# Designing a minibinder for 2-phospho-L-lactate guanylyltransferase

The target is a bacterial 2-phospho-L-lactate guanylyltransferase.

Target sequence: MILIPVKNSATAKQRLAGALDQPSRTRLAQAMLHDVLAALHVWKSRPQVALVTGDPYAAELAQHYHFEVIPDPENPGETGAIEMATRVSLELGAASTLVIPADIPLVEAWELEEIMKHAPVEGSVLVPAADGRGTNAAFRRPANLFPLRFGNDSFQPHHRAAQATGKPCVVLNLPGIAVDVDNPADLQQLISLPGETRAQRLAREYARVGTGHGGTGAPPVQPRNGAV

Starting binder sequence: SDEELEELLKKYKRQKKKYEKLMEEVGDSDDEELQKIKEKMEKFFSAMEGGEPDPEDLQIMIILLMMYMNKLKQKQKAEQEQ

In silico complex, binder last:
């Protein structure tokens, strides 16, 4: 089971507030989610995919891609959402989980295949963020092999927890998965990297407006969602 | 806490009532994925008859009820569009 926690897009990407207004941050978060789901969609041999979310936009997008939704009505934060979704996955007979974030717009199907190829019969695969501090993919077999605690500097705690199981833990460095977009420096990196993802096109458009176009034309008002 | 348990019980009863209404209106499905979810829901129903439900079990049951109902509604919509 591939699990993708998706937070309310109406309040997404607060660390980008210095660079983008909330409507622009919301559209960027939604574009990145599209990019992640598109990469999963072209992967023909993919495991089941479930979005863990209470966000109506994410739920509708999952339906468009024919992916599952695990509702997140309690909204306990990312760690609590993944703990709940891990239990649901186990109840439904999943042998393993792969947790990936919704803000890795450069992810490619071959990278996800590399994770599965290196997955121990019993054990884990971890993919660090580009700075070596965060965790941008976590595979576990069995699905609950060790707890996941997302947040700042989560990679080392995850690696120690995986090693403490006494089962193999493979660390992979994957270039697309390593690039998560959370702050203005990440946004600049996304703009400069090769490719034509939805998030890249949108980020480049925002950079052009900010540098030479005095356009104050309000984007269409996006409905505020009341996600829990 | 007792407050968390009461809130979860209220949410459970609401979702179960919606499920029962949907079963009256649409009936059960022979879809394999829906039957798998239903089998797990019935496991929790039986466990809850035997005593006080633990908060984690209530949370999972609420999620399974929501997943079942959403999937059944999606299946019904797809069949009507044929």

All the structures and binding outcomes described here are computational predictions, not measurements.

## Step 1: L8M/E33R/I37V/M67R

What happens when the starting binder takes L8M/E33R/I37V/M67R?

Computed binding goes down sharply, and the starting design remains the running best. In that design, binder L8 grazes target E74, binder E33 sits near the like-charged target E68, and binder I37 rests against target L92. Binder M67 lies on a nonpolar patch formed by target I70, P71 and V88.

The variant cannot be placed reliably on the target, so its contacts are unknown. A charged arginine on that oily patch is a plausible cause, but the replacements come together and none can be singled out.

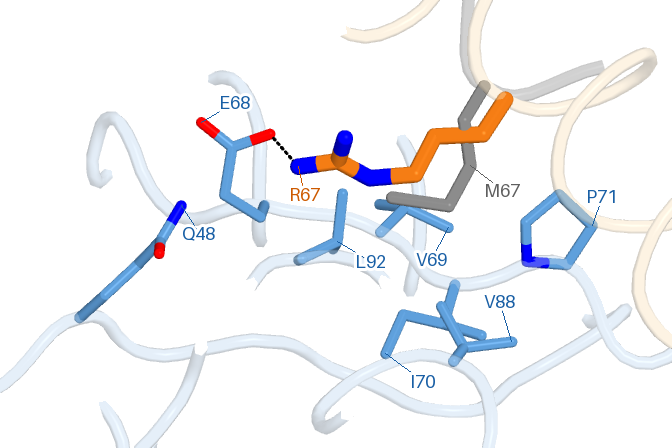
M67R is shown with target Q48, E68, V69, I70, P71, V88 and L92, with the old side chain in gray, the new one in orange and the target's residues in blue. Dashes in these pictures mark polar contacts in a single prediction; some don't hold up in repeat predictions, and the text doesn't count them.

## Step 2: E56W/I63N/L64W/Q74S

How does the binder fare with E56W/I63N/L64W/Q74S, all in its third helix?

It ranks far lower, and the replacements are dropped. Beforehand, binder E56 forms a salt bridge with target R87, and binder I63 nestles among target P71, P73, M84 and V88. Binder L64 meets target L92, while binder Q74 touches target Q63.

No dependable binding arrangement emerges for the variant. Asparagine may be too polar for the hydrophobic surroundings of position 63, and the tryptophans may crowd the interface, though this step cannot separate those possibilities.

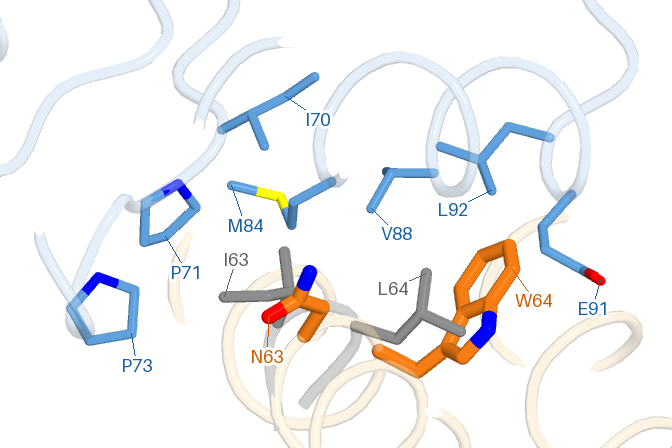
I63N and L64W are laid onto the earlier design's pose, with target I70, P71, P73, M84, V88, E91 and L92.

## Step 3: K11T/I37M/F44Q/M66W

What does K11T/I37M/F44Q/M66W do?

The set is expected to hurt binding badly and is not kept. It touches all three helices of the binder. In the starting design, K11 pairs with the opposite charge of target E74, I37 leans on target L92, F44 lies against target E91, and M66 covers target P71.

Threonine gives up a charge, glutamine gives up an aromatic face, and tryptophan adds bulk. Any of these could matter, and the modelled complex is too uncertain to show which does.

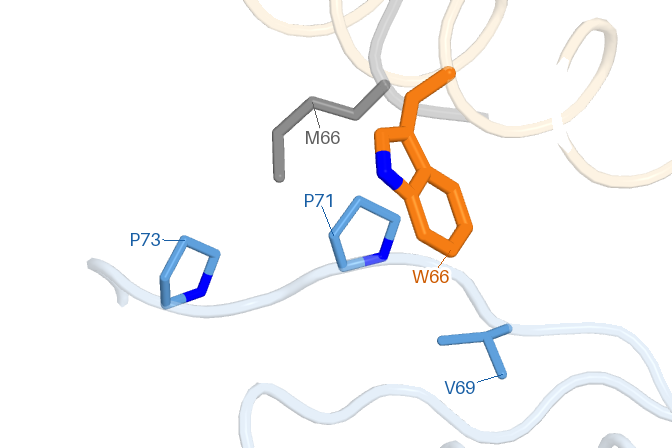
M66W is shown with target V69, P71 and P73.

## Step 4: I60V

What comes of I60V, which shortens a side chain in the binder's third helix?

Computed binding goes up, and this variant becomes the running best. Binder I60 touches target R87, whereas V60 sits against R87, V88 and E91. Elsewhere, binder M66 gains contact with target P73, binder K43 loses its salt bridge to target E91, and binder M67 loses touch with target V88.

Valine keeps isoleucine's branched, nonpolar character with one carbon fewer. That the smaller residue reaches more of the target suggests it lets the helix settle into a better fit.

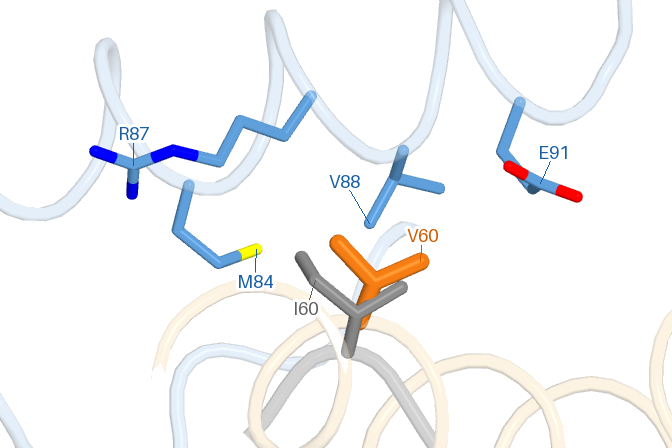
I60V is shown with target M84, R87, V88 and E91.

## Step 5: K11M

How does K11M, in the binder's first helix, compare with the running best?

It ranks far lower and is set aside. Binder K11 lies along target E74 and forms a salt bridge with it. Methionine has a similar reach but no charge, and the variant has no trustworthy position on the target.

Since this replacement is made alone, it accounts for the drop. The likely reason is that this particular design relies on the charge pair to hold its first helix against the target's loop.

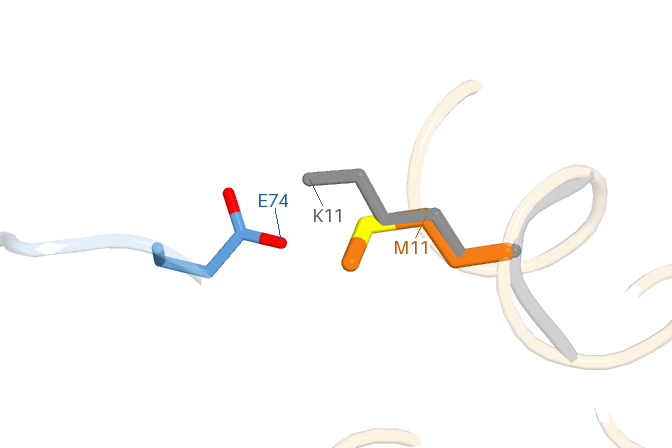
K11M is laid onto the earlier design's pose, with target E74.

## Step 6: E56D

Does E56D change the prediction?

Computed binding stays about level, so the running best keeps E56. Both the old glutamate and the new aspartate lie against target R87 and form a salt bridge with it. Arginine is long and flexible, which probably lets it meet an acid of either length.

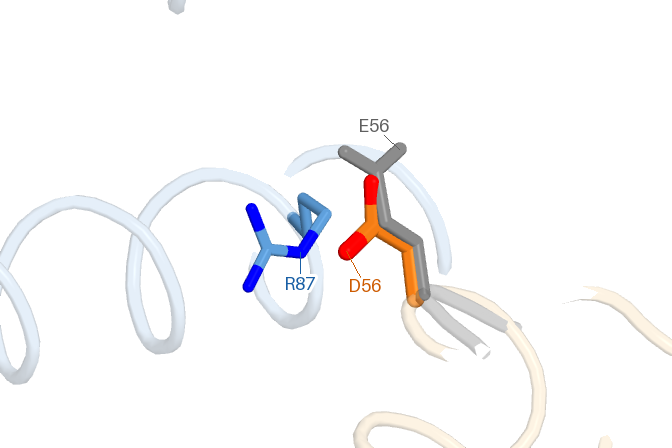
E56D is shown with target R87.

## Step 7: E56N

And what about E56N at the same position?

This variant also ranks about the same and is not adopted. Binder N56 still touches target R87, but the neutral amide cannot make the salt bridge that E56 does. The charge pair therefore seems to add little here, perhaps because water competes for both partners. A salt bridge in a model is not always one the design depends on.

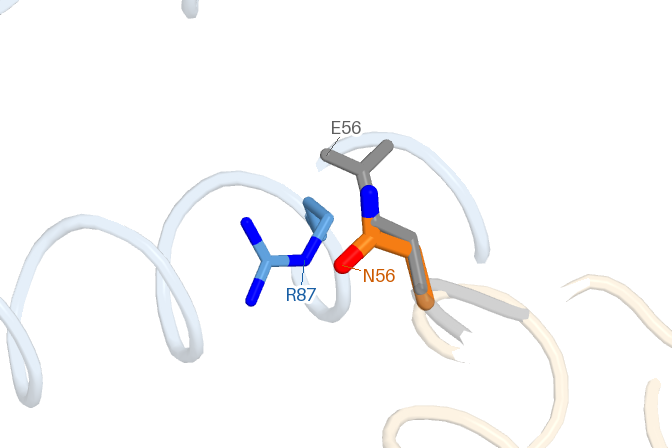
E56N is shown with target R87.

## Step 8: I63V

What is the effect of I63V in the binder's third helix?

It is expected to help, and it joins I60V in the running best. Binder I63 contacts target P71, P73, M84 and V88. V63 keeps P73, M84 and V88 but no longer reaches P71.

The contacts alone do not explain the gain. One reading is that this nonpolar spot is tight, so valine preserves the hydrophobic match with less crowding.

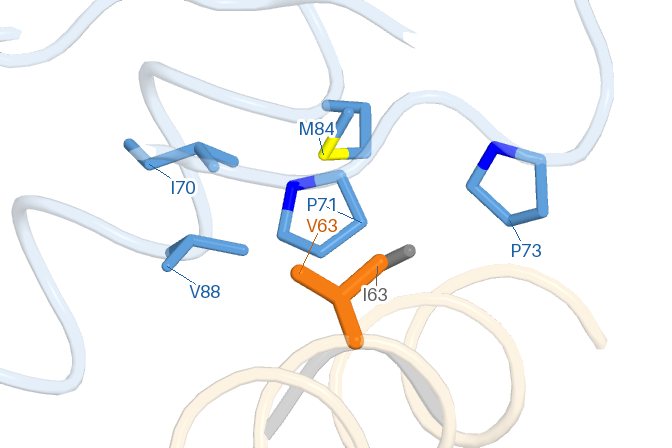
I63V is shown with target I70, P71, P73, M84 and V88.

## Step 9: K40R/A47L/E56N/M61L

Where does K40R/A47L/E56N/M61L leave the design?

It ranks higher, and the whole set is carried forward. Binder K40, in the second helix, lies against target E91 and hydrogen-bonds to its backbone. R40 stays against E91 and trades that bond for a salt bridge, an interaction well suited to arginine's broad, charged tip. Binder N56 again touches target R87 without the charge pair. Binder positions 47 and 61 make no lasting contact with the target before or after.

The new salt bridge is a tempting explanation, especially as E56N alone made little difference in step 7. However, the leucines could act through the binder's own fold, so the credit belongs to the group.

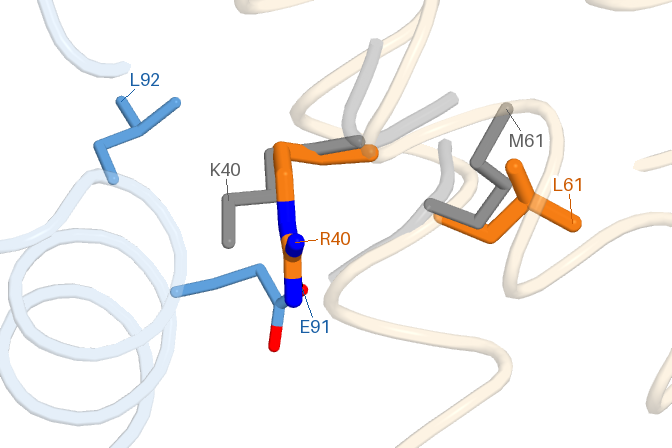
K40R and M61L are shown with target E91 and L92.

## Step 10: K11M/M41I/Q74A

What happens with K11M/M41I/Q74A?

Computed binding goes up, making this the new running best. Binder K11 lies along target E74, forms a salt bridge with it and hydrogen-bonds to the backbone of target P73. M11 gives these up and rests against P73, whose ring suits a nonpolar neighbor. Binder position 41 has no steady contact in either form, and A74 loses the faint touch of binder Q74 on target Q63. Meanwhile, binder Q59 gains a hydrogen bond to target E74.

K11M alone was strongly unfavorable in step 5, so its effect depends on the surrounding sequence. The replacements kept since then, or its companions here, may make the lysine dispensable, with Q59 supplying a polar partner for target E74. This step does not show that methionine itself brings the gain.

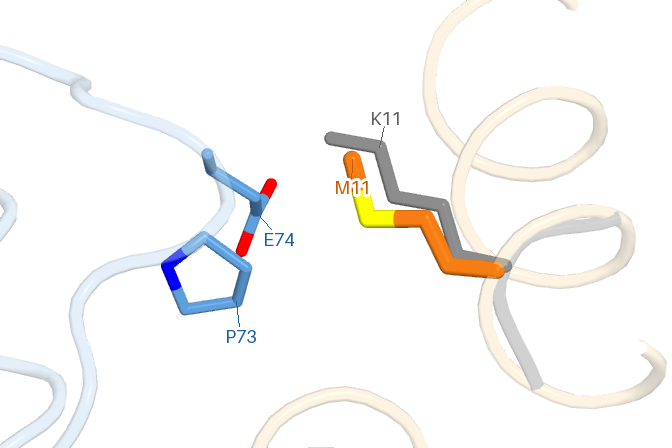
K11M is shown with target P73 and E74.

## Step 11: I37Y

Does I37Y, in the binder's second helix, make a difference?

The ranking hardly moves, and I37 stays. In the running best, that isoleucine only brushes target L92. The larger Y37 makes fuller contact with L92, and binder R40 gains a hydrogen bond to the backbone of target E91. There is evidently room for an aromatic ring, but the added contact brings no predicted advantage.

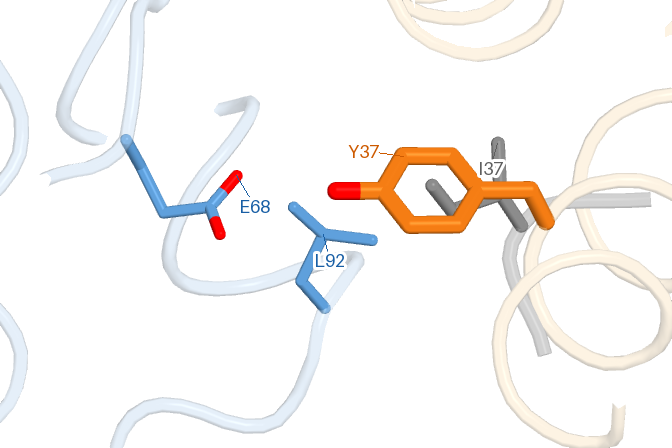
I37Y is shown with target E68 and L92.

## Step 12: E33A

What follows from E33A?

Computed binding is essentially unchanged, so the running best stands. Binder E33 sits close to target E68, where the two negative charges could repel. A33 removes that pairing and has no regular contact with the target. The repulsion is probably weak, as it often is between flexible side chains in water.

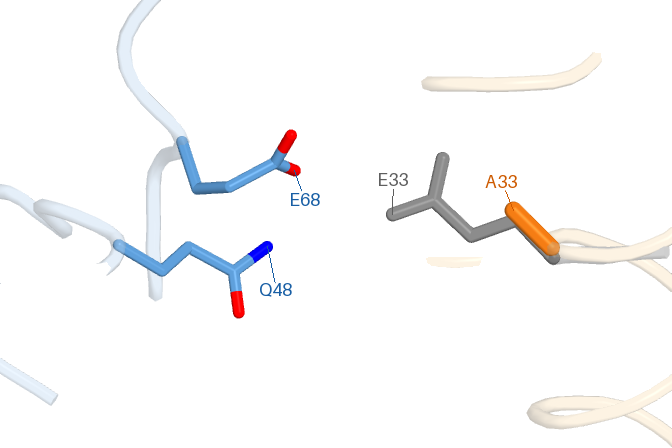
E33A is shown with target Q48 and E68.

## Step 13: M67V

How does M67V in the binder's third helix turn out?

It is expected to hurt, and M67 is retained. The methionine lies across target I70 and P71, while V67 only skims target V69 and P71. Binder I37 gains contact with target L92, and binder L64 with target E91. However, binder L8 loses target E74, and binder Q59 loses its hydrogen bonds to target E74 and R87.

Valine seems too short to cover this part of the target's strand, and the scattered changes suggest that the binder shifts in response. The residue that is favored at positions 60 and 63 does not suit every site along the helix.

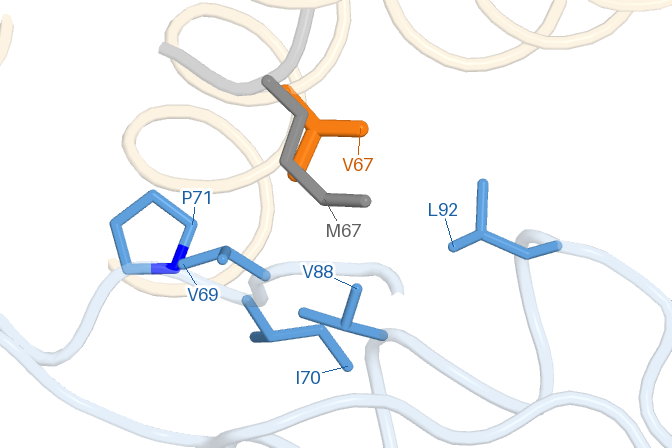
M67V is shown with target V69, I70, P71, V88 and L92.

## Step 14: E33N

What does E33N do to the ranking?

It leaves the ranking about where it is, and the replacement is not taken up. Binder N33 removes the negative charge near target E68 and forms no stable contact of its own. Together with E33A, this suggests that relieving the repulsion offers little, whether the new residue is polar or nonpolar.

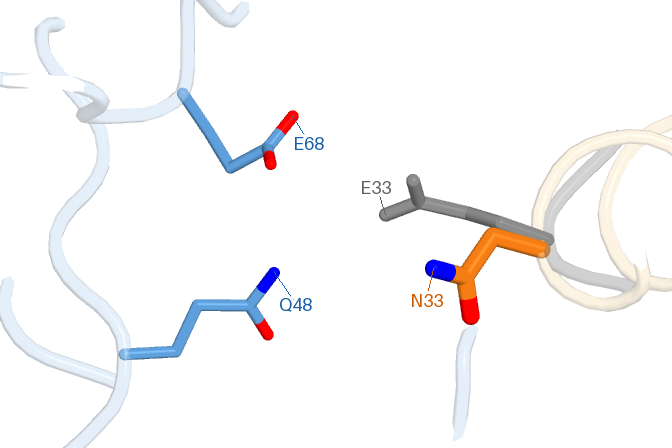
E33N is shown with target Q48 and E68.

## Step 15: E33K/K43M/F44P

What is predicted for E33K/K43M/F44P, all in the binder's second helix?

Computed binding goes down, and the running best is unchanged. Binder K33 just reaches target Q48 and forms no salt bridge with target E68. In the running best, binder K43 has a salt bridge with target E91, and binder F44 lies against the same residue. Neither M43 nor P44 holds on to the target, although binder I37 gains contact with target L92.

The loss of these contacts around E91 may explain the drop. Proline could also distort the helix, since it cannot donate a backbone hydrogen bond. The individual effects cannot be told apart.

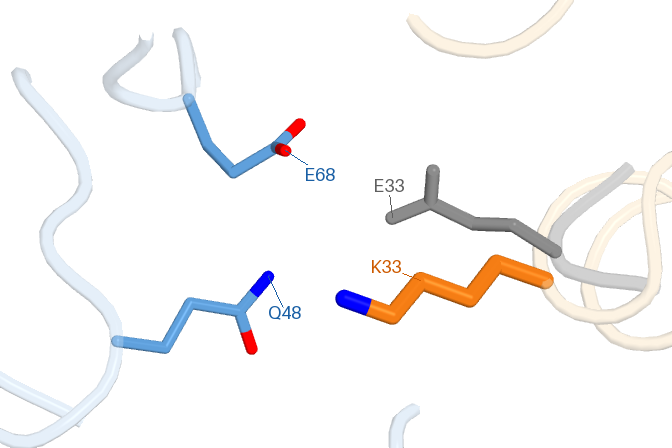
E33K is shown with target Q48 and E68.

## The resulting design

Which design ranks highest overall?

It is the one from step 10, carrying K11M/K40R/M41I/A47L/E56N/I60V/M61L/I63V/Q74A. Its computed binding is far above that of the starting design, and its interface is predicted with confidence.

Final binder sequence: SDEELEELLKMYKRQKKKYEKLMEEVGDSDDEELQKIKERIEKFFSLMEGGEPDPNDLQVLIVLLMMYMNKLKAKQKAEQEQ

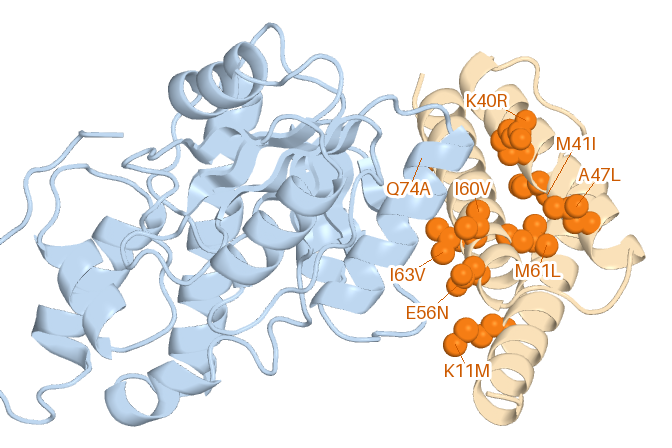
The whole final complex is shown with the target in pale blue, the binder in pale orange and the side chains that differ from the start as orange spheres.

## What does this target want from a binder?

The predictions favor a nonpolar face on the binder's third helix, with each side chain sized to its site. Valine is preferred to isoleucine at position 60, against target R87, V88 and E91, and at position 63, against target M84 and V88. Position 67 favors the longer methionine over valine, reaching target I70 and P71. Binder L64 on target L92 and binder M66 on target P71 and P73 complete this face, though neither is varied alone.

Around it, the favored design places binder R40, K43 and F44 against target E91, and pairs binder K71 with target E68. Binder Q59 hydrogen-bonds to target E74 and R87, while binder L8 and M11 meet the target's loop at E74 and P73. These are features of the best model whose separate contributions are not established. There is more freedom at binder position 56, which accepts glutamate, aspartate or asparagine, at 33, which accepts glutamate, alanine or asparagine, and at 37, which accepts isoleucine or tyrosine.

The predictions argue against shortening M67 to valine, and against removing the charge of K11 without support from the rest of the design. Evidence from grouped replacements also cautions against polar, charged or very bulky residues on the nonpolar face, and against stripping away the partners of target E91 or putting proline in the helix that carries them.